Researcher: Which surface does this nanobody cover on its target, an acylphosphatase from Bacteroidota? Numbering runs sequentially along each chain, with no antibody scheme.

Target: MVCYQIRVVGKVQGVFYRASTKTVADELGVKGWVKNELDGSVLIEAEGTKDKLIDLMAWCKKGPLHAKVDSIERTEVDLKHHNVFLIRH

Starting nanobody: QVQLVESGGALVQPGGSLRLSCAASGFIVRFAEMRWYRQAPGKEREWVAGIEGVTGDTKYEDSVKGRFTISRDDARNTVYLQMNSLKPEDTAVYYCAKVIYDNDKIESVYWGQGTQVTVSS

Folding the sequences together gives this model.
Amino acid sequence: MVCYQIRVVGKVQGVFYRASTKTVADELGVKGWVKNELDGSVLIEAEGTKDKLIDLMAWCKKGPLHAKVDSIERTEVDLKHHNVFLIRH
Amino acid sequence: QVQLVESGGALVQPGGSLRLSCAASGFIVRFAEMRWYRQAPGKEREWVAGIEGVTGDTKYEDSVKGRFTISRDDARNTVYLQMNSLKPEDTAVYYCAKVIYDNDKIESVYWGQGTQVTVSS
Repeated sequence: MVCYQIRVVGKVQGVFYRASTKTVADELGVKGWVKNELDGSVLIEAEGTKDKLIDLMAWCKKGPLHAKVDSIERTEVDLKHHNVFLIRH
Repeated sequence: QVQLVESGGALVQPGGSLRLSCAASGFIVRFAEMRWYRQAPGKEREWVAGIEGVTGDTKYEDSVKGRFTISRDDARNTVYLQMNSLKPEDTAVYYCAKVIYDNDKIESVYWGQGTQVTVSS
């Protein structure tokens, strides 16, 4: 079990990125949250097995249909013991 | 737990066709980098074909282009290799693999047990 914060940079707000991320995270069994940042990026905190988090990040690089992802950056953080995956404001 | 189970290997005549299947469990094929490799007797295992996770983009080793097609069925969590115009040189054990990249480098590879394909006159 590891926990990553994943910062997604690009045209990623207003394109259903957060809703799509929750759908994918729930399908993978990944817990945590996703939120929009004031700078236009999307921030994800994702907790699960490393293999599942790598699968999630592979999806994050593409995003939903109308997103244009320029880059993603991950940082490992302490485990938080998330029980669900949530969209945060 | 990741499991990959290949099937469909057989003895066929040159010019024949086979469809290999790789049933996957413990992960979702739709998000995974999936590849086929093969290993002929006394030779190193070599890459044959790949399908990239989310994009579905496919790539092939030059000697199989136009003859082999990798595909997947997301609903069945299964990867396929359609092999047409088979040649004796295609004789090998064929392996399905899940490849995990991290930082543009292979982090790990999960292998199936393999399925034997024999092409002989």

Modeller: It covers a mostly helical face. The target's helices present hydrophobic V24, L28, I54, A58 and W59, acidic E27, D51 and D55, and basic K50 and K62, while a strand supplies R74. All structures and binding outcomes here are computed, not measured in a laboratory. Each design is made from the best so far, the incumbent, and compared with it.

Researcher: What does R to N at position 30, in the binder's CDR1, do?

Modeller: Predicted affinity is lower, so the start remains the incumbent. R30 forms a salt bridge with target E27, whereas the N30 design has no reliable placement. Asparagine is shorter and neutral, so losing the charge pair is a plausible cause.

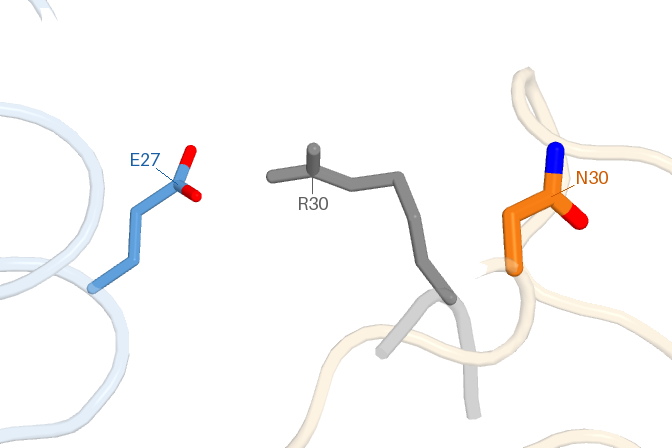
R to N at position 30 is shown with target E27, with the old side chain gray, the new one orange and the target residue blue. Only one of the repeated predictions is pictured each time, with dashes for its possible hydrogen bonds; the text counts only contacts that most of the models share.

Researcher: And Y to L at position 110, in CDR3?

Modeller: That replacement is predicted to impair binding. Y110 lies against target D51 and hydrogen-bonds to it. The leucine design's contacts are uncertain, but its new side chain cannot make that bond, which may explain the loss.

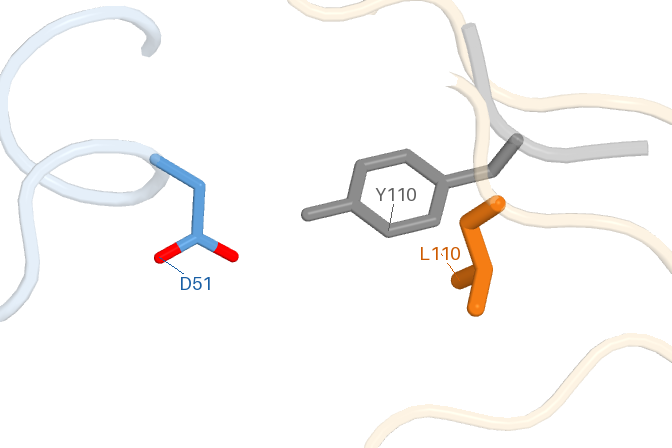
Y to L at position 110 is shown beside target D51.

Researcher: What about K to Y at position 98, in CDR3?

Modeller: Computed binding goes down. K98 makes a salt bridge with target D55, and with tyrosine the model cannot place the binder confidently. A bulky neutral ring probably suits this acidic spot less than a flexible cation does.

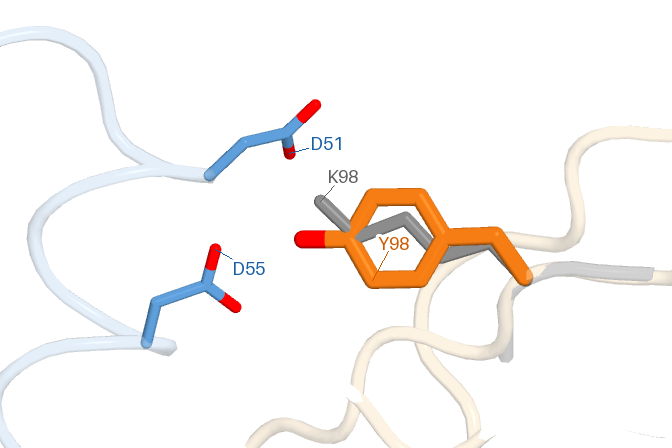
K to Y at position 98 is laid onto the incumbent's pose, with target D51 and D55.

Researcher: How does Y to P at position 101, in the same loop, fare?

Modeller: The design is less likely to bind, by the model. Y101 only grazes target I54, and the proline design's pose is unresolved, so contacts explain little. Proline restricts the backbone and might distort the loop.

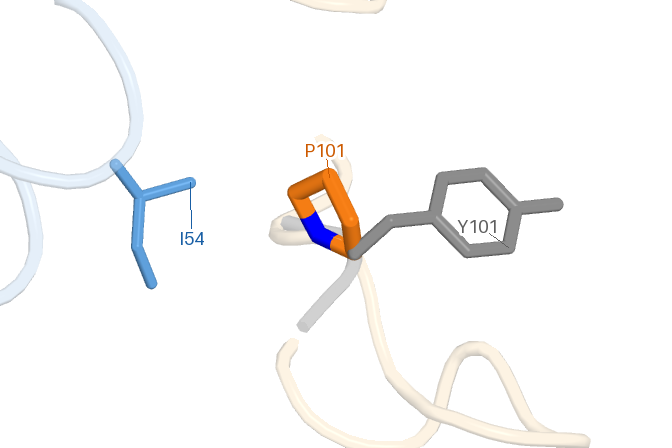
Y to P at position 101 is overlaid on the incumbent's pose, with target I54.

Researcher: Suppose we combine R to H at position 30, V to Y at position 54 and E to Q at position 107, one in each CDR?

Modeller: This is expected to be a weaker binder. In the incumbent, R30 pairs with target E27, V54 rests on target W59 and K62, and E107 pairs with target K50. No dependable pose emerges for the variant. Weakened charge pairing or crowding by tyrosine could be responsible, but the effects cannot be separated.

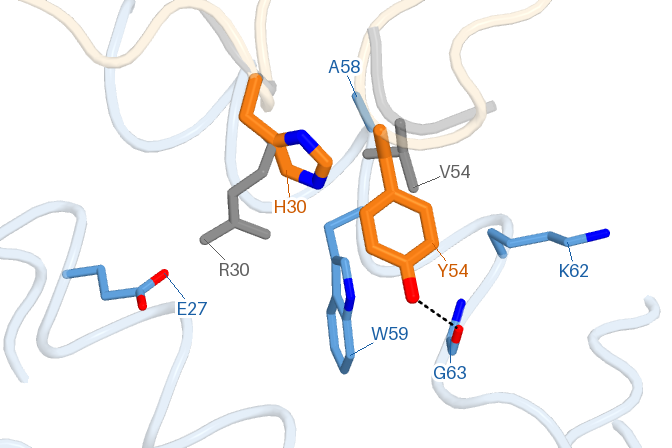
V to Y at position 54 and R to H at position 30 appear with target E27, A58, W59, K62 and G63.

Researcher: What happens with K to N at position 98?

Modeller: Predicted affinity falls, and the new geometry is uncertain. Small asparagine, like large tyrosine, cannot reproduce lysine's salt bridge to target D55, which suggests that positive charge matters here.

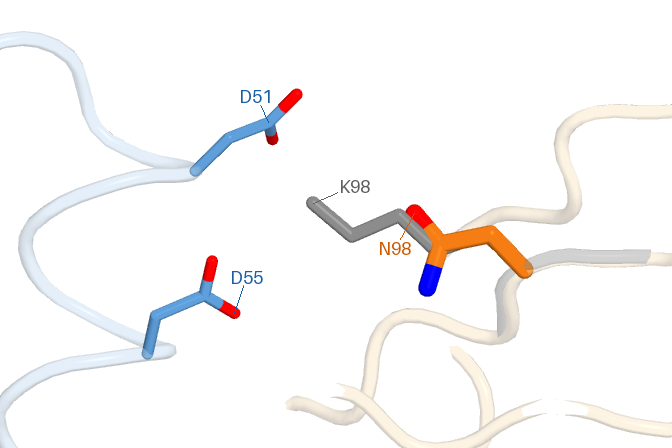
K to N at position 98 is laid onto the incumbent's pose, with target D51 and D55.

Researcher: And E to D at position 107, in CDR3?

Modeller: Computed binding is about the same. Either acid forms a salt bridge with target K50, so the shorter reach seems tolerable. Binder V54 also gains contact with target A58, without evident benefit. The start is still the incumbent.

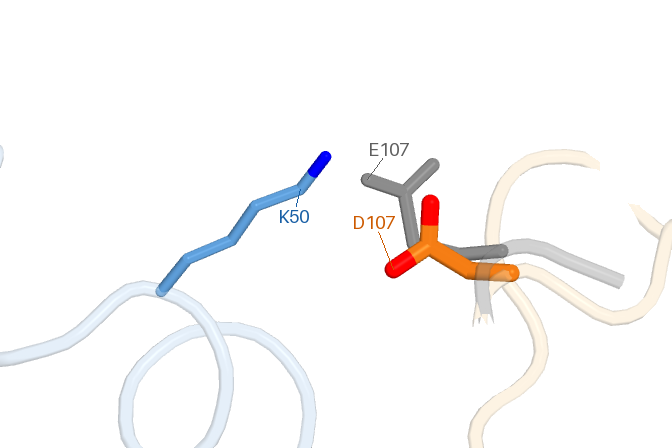
E to D at position 107 is shown with target K50.

Researcher: What does F to Y at position 31, in CDR1, do?

Modeller: It is predicted to improve binding, and this design becomes the incumbent. Both rings sit against target V24, L28, D55 and W59, but tyrosine adds a hydrogen bond to target E27. Its hydroxyl apparently engages the polar edge of this patch while preserving the packing.

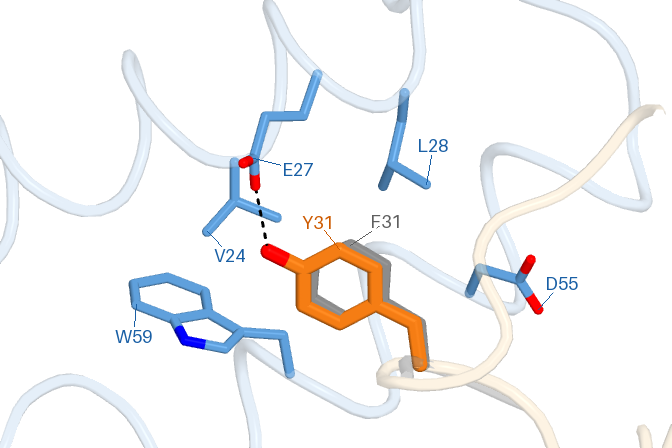
F to Y at position 31 is shown among target V24, E27, L28, D55 and W59.

Researcher: How about I to V at position 28 in CDR1, T to W at position 55 in CDR2 and D to Y at position 102 in CDR3?

Modeller: Predicted affinity is far lower. Beforehand, binder I28 contacts target E27 and L28, T55 brushes target K62, and D102 forms salt bridges with target K50 and R74 while touching target I54. The variant cannot be placed reliably. Removing the acid is a plausible cost, though the smaller valine or bulky tryptophan may contribute.

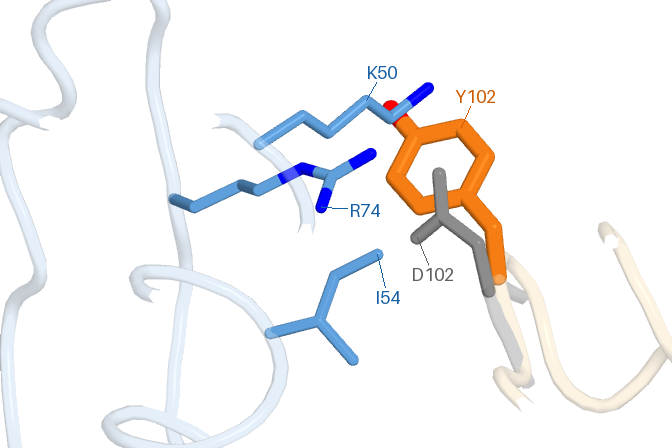
D to Y at position 102 is overlaid on the incumbent's pose, with target K50, I54 and R74.

Researcher: And Y to L at position 101?

Modeller: Computed binding goes up, so L101 joins Y31 in the incumbent. Leucine, like tyrosine, makes only glancing contact with target I54. The contacts do not explain the gain.

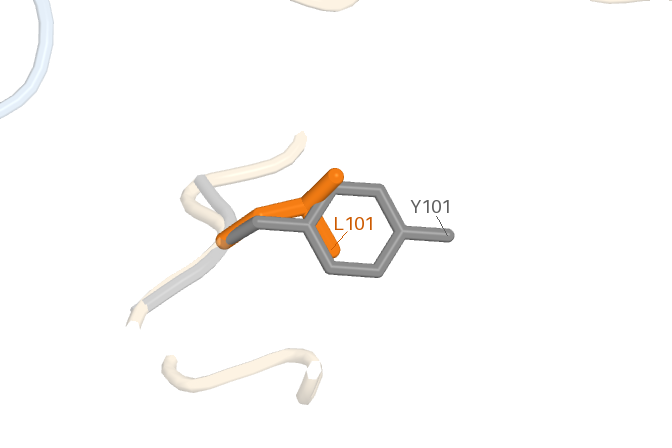
Y to L at position 101 is shown, with no target residue close enough to draw.

Researcher: What comes of Y to H at position 31?

Modeller: The design is much less likely to bind, by the model. Y31 lies against target V24, L28, D55 and W59 and hydrogen-bonds to target E27, while histidine yields no trustworthy pose. Its smaller, more polar ring probably covers the hydrophobic patch poorly.

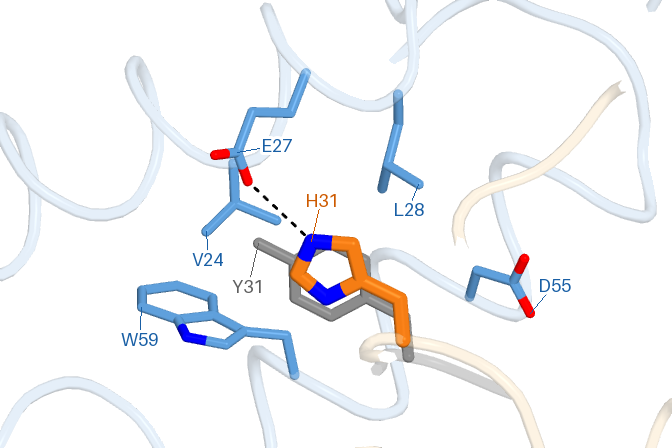
Y to H at position 31 appears with target V24, E27, L28, D55 and W59.

Researcher: What about Y to F at position 31?

Modeller: Predicted affinity is lower. Phenylalanine keeps the same packing partners but loses the hydrogen bond to target E27. This reversal supports the inference that the hydroxyl itself is useful.

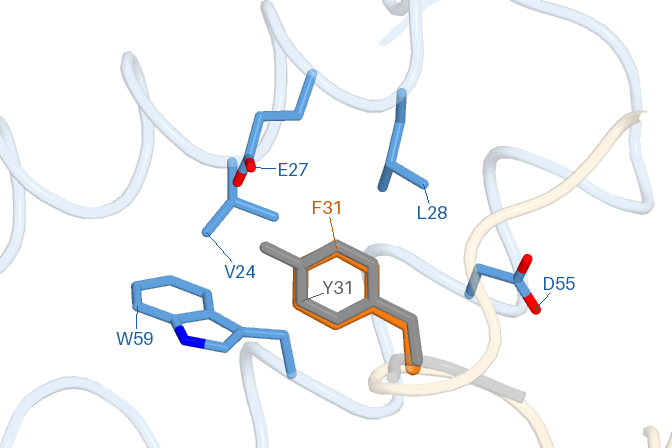
Y to F at position 31 is shown with target V24, E27, L28, D55 and W59.

Researcher: And Y to M at position 31?

Modeller: Computed binding drops sharply, and Y31 stays. Tyrosine's packing and hydrogen bond give way to an uncertain arrangement. Methionine is hydrophobic but flexible and has no ring, so this patch seems to prefer a broad aromatic face.

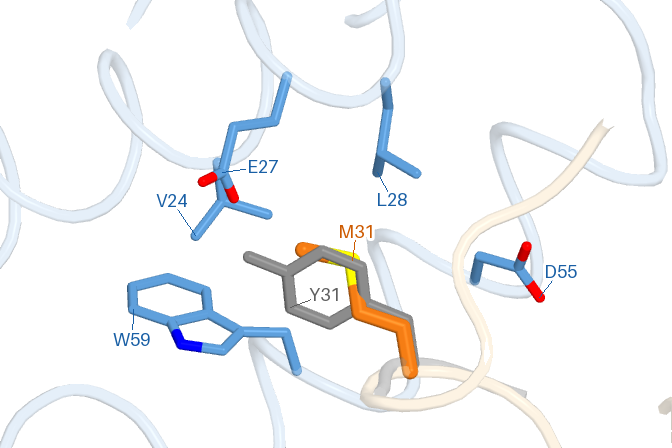
Y to M at position 31 is drawn among target V24, E27, L28, D55 and W59.

Researcher: How does D to E at position 102 fare?

Modeller: It is expected to give a much weaker binder. Glutamate keeps the salt bridge to target R74 but loses the one to target K50, along with the packing against target I54. Binder I28 picks up contact with target L28, which does not compensate. The charge is unchanged, so the extra methylene probably spoils the fit.

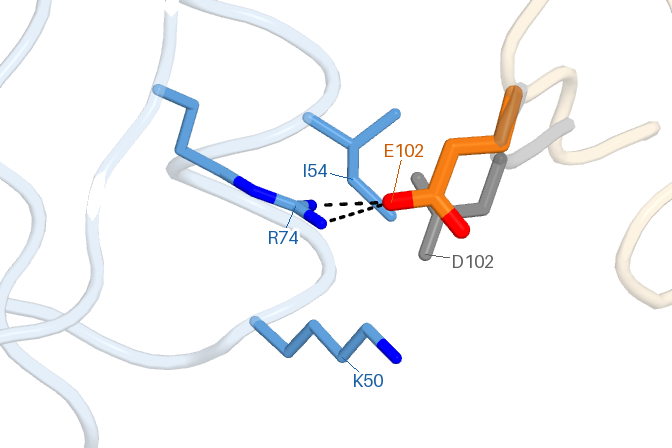
D to E at position 102 is shown with target K50, I54 and R74.

Researcher: What if D to E at position 102 comes with R to K at position 30 and Y to G at position 110?

Modeller: Predicted affinity is far below the incumbent's, and the binder's placement is unclear. The original residues engage target K50, I54 and R74 from position 102, target E27 from 30 and target D51 from 110. Glutamate is already costly alone, and glycine removes a contacting ring, but each replacement's share is unknown.

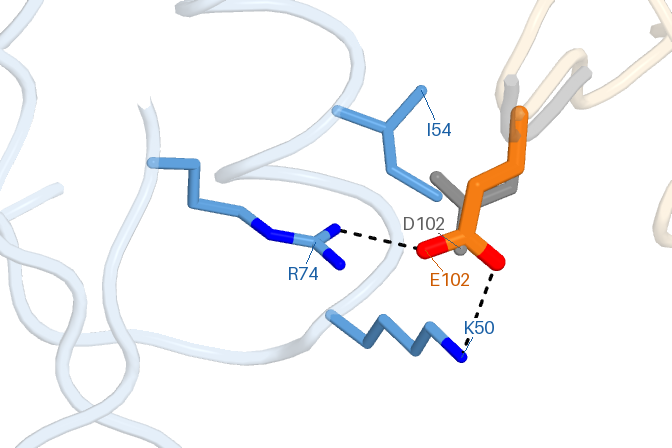
D to E at position 102 in the combined design appears with target K50, I54 and R74.

Researcher: And D to G at position 102?

Modeller: That is predicted to impair binding severely, so D102 stays. No reliable pose results, and glycine has no side chain to pair with target K50 and R74 or lean on target I54. Together with the glutamate result, this suggests that both charge and length matter.

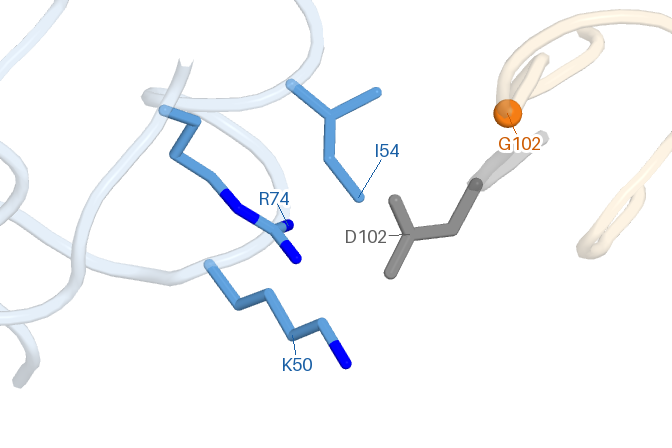
D to G at position 102 is drawn with target K50, I54 and R74.

Researcher: What about G to A at position 53 in CDR2, with I to L at position 100 and L to I at position 101 in CDR3?

Modeller: Predicted affinity is much higher, and all three enter the incumbent. G53 has no consistent target contact, while A53 lightly touches target A58. L100 rests on target D51 and I54 as isoleucine does, and position 101 still only skims target I54. Subtle changes in fit or loop shape may help, but the contacts hardly explain so large a gain, and no single replacement can take the credit.

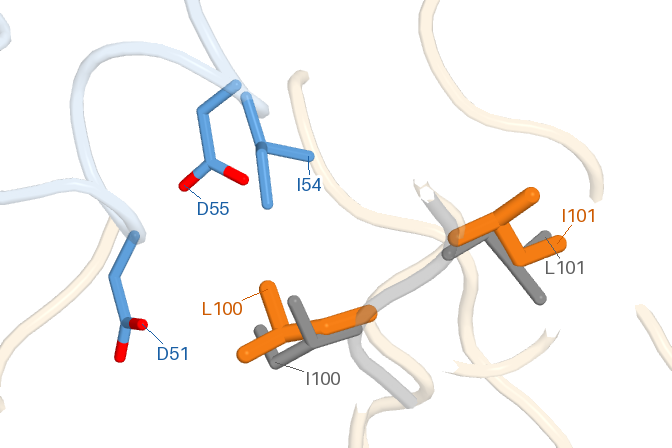
I to L at position 100 and L to I at position 101 appear with target D51, I54 and D55.

Researcher: Which design ranks highest overall?

Modeller: That one, which is expected to be a far stronger binder than the start. It differs from the start by Y31, A53, L100 and I101.

Final nanobody: QVQLVESGGALVQPGGSLRLSCAASGFIVRYAEMRWYRQAPGKEREWVAGIEAVTGDTKYEDSVKGRFTISRDDARNTVYLQMNSLKPEDTAVYYCAKVLIDNDKIESVYWGQGTQVTVSS

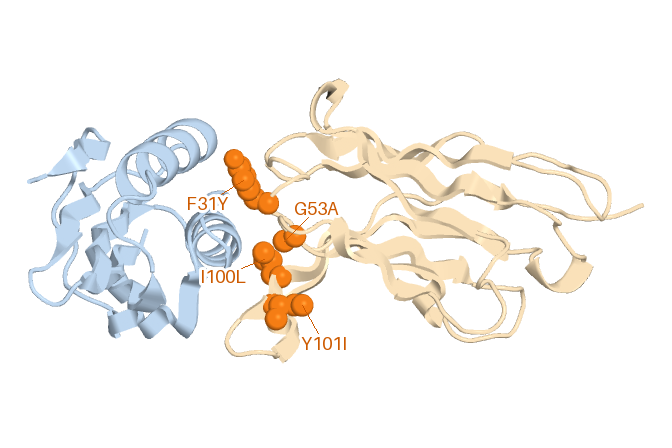
The whole final complex shows the target in pale blue and the binder in pale orange, with side chains that differ from the start as orange spheres.

Researcher: So what does this target want from a binder?

Modeller: The predictions favor hydrophobic packing on its helices, combined with well-placed complementary charges. In the confidently modelled final interface, binder Y31 covers the patch around target V24, L28 and W59 and hydrogen-bonds to target E27. Binder I28 lies against target E27, V54 against target W59 and K62, and L100 against target D51 and I54.

In CDR3, they favor lysine at 98 for target D55, short acidic aspartate at 102 for target K50 and R74, either acid at 107 for target K50, and tyrosine at 110 to hydrogen-bond with target D51. A branched aliphatic residue suits position 101, though A53, L100 and I101 are supported only as a set. Arginine is preferred to asparagine at binder position 30, although its starting salt bridge is not among the final contacts.

By the same predictions, avoid neutral residues at 98, proline at 101 and leucine at 110. Above all, avoid trading the tyrosine at 31 for histidine or methionine, and avoid lengthening or removing the acidic side chain at 102.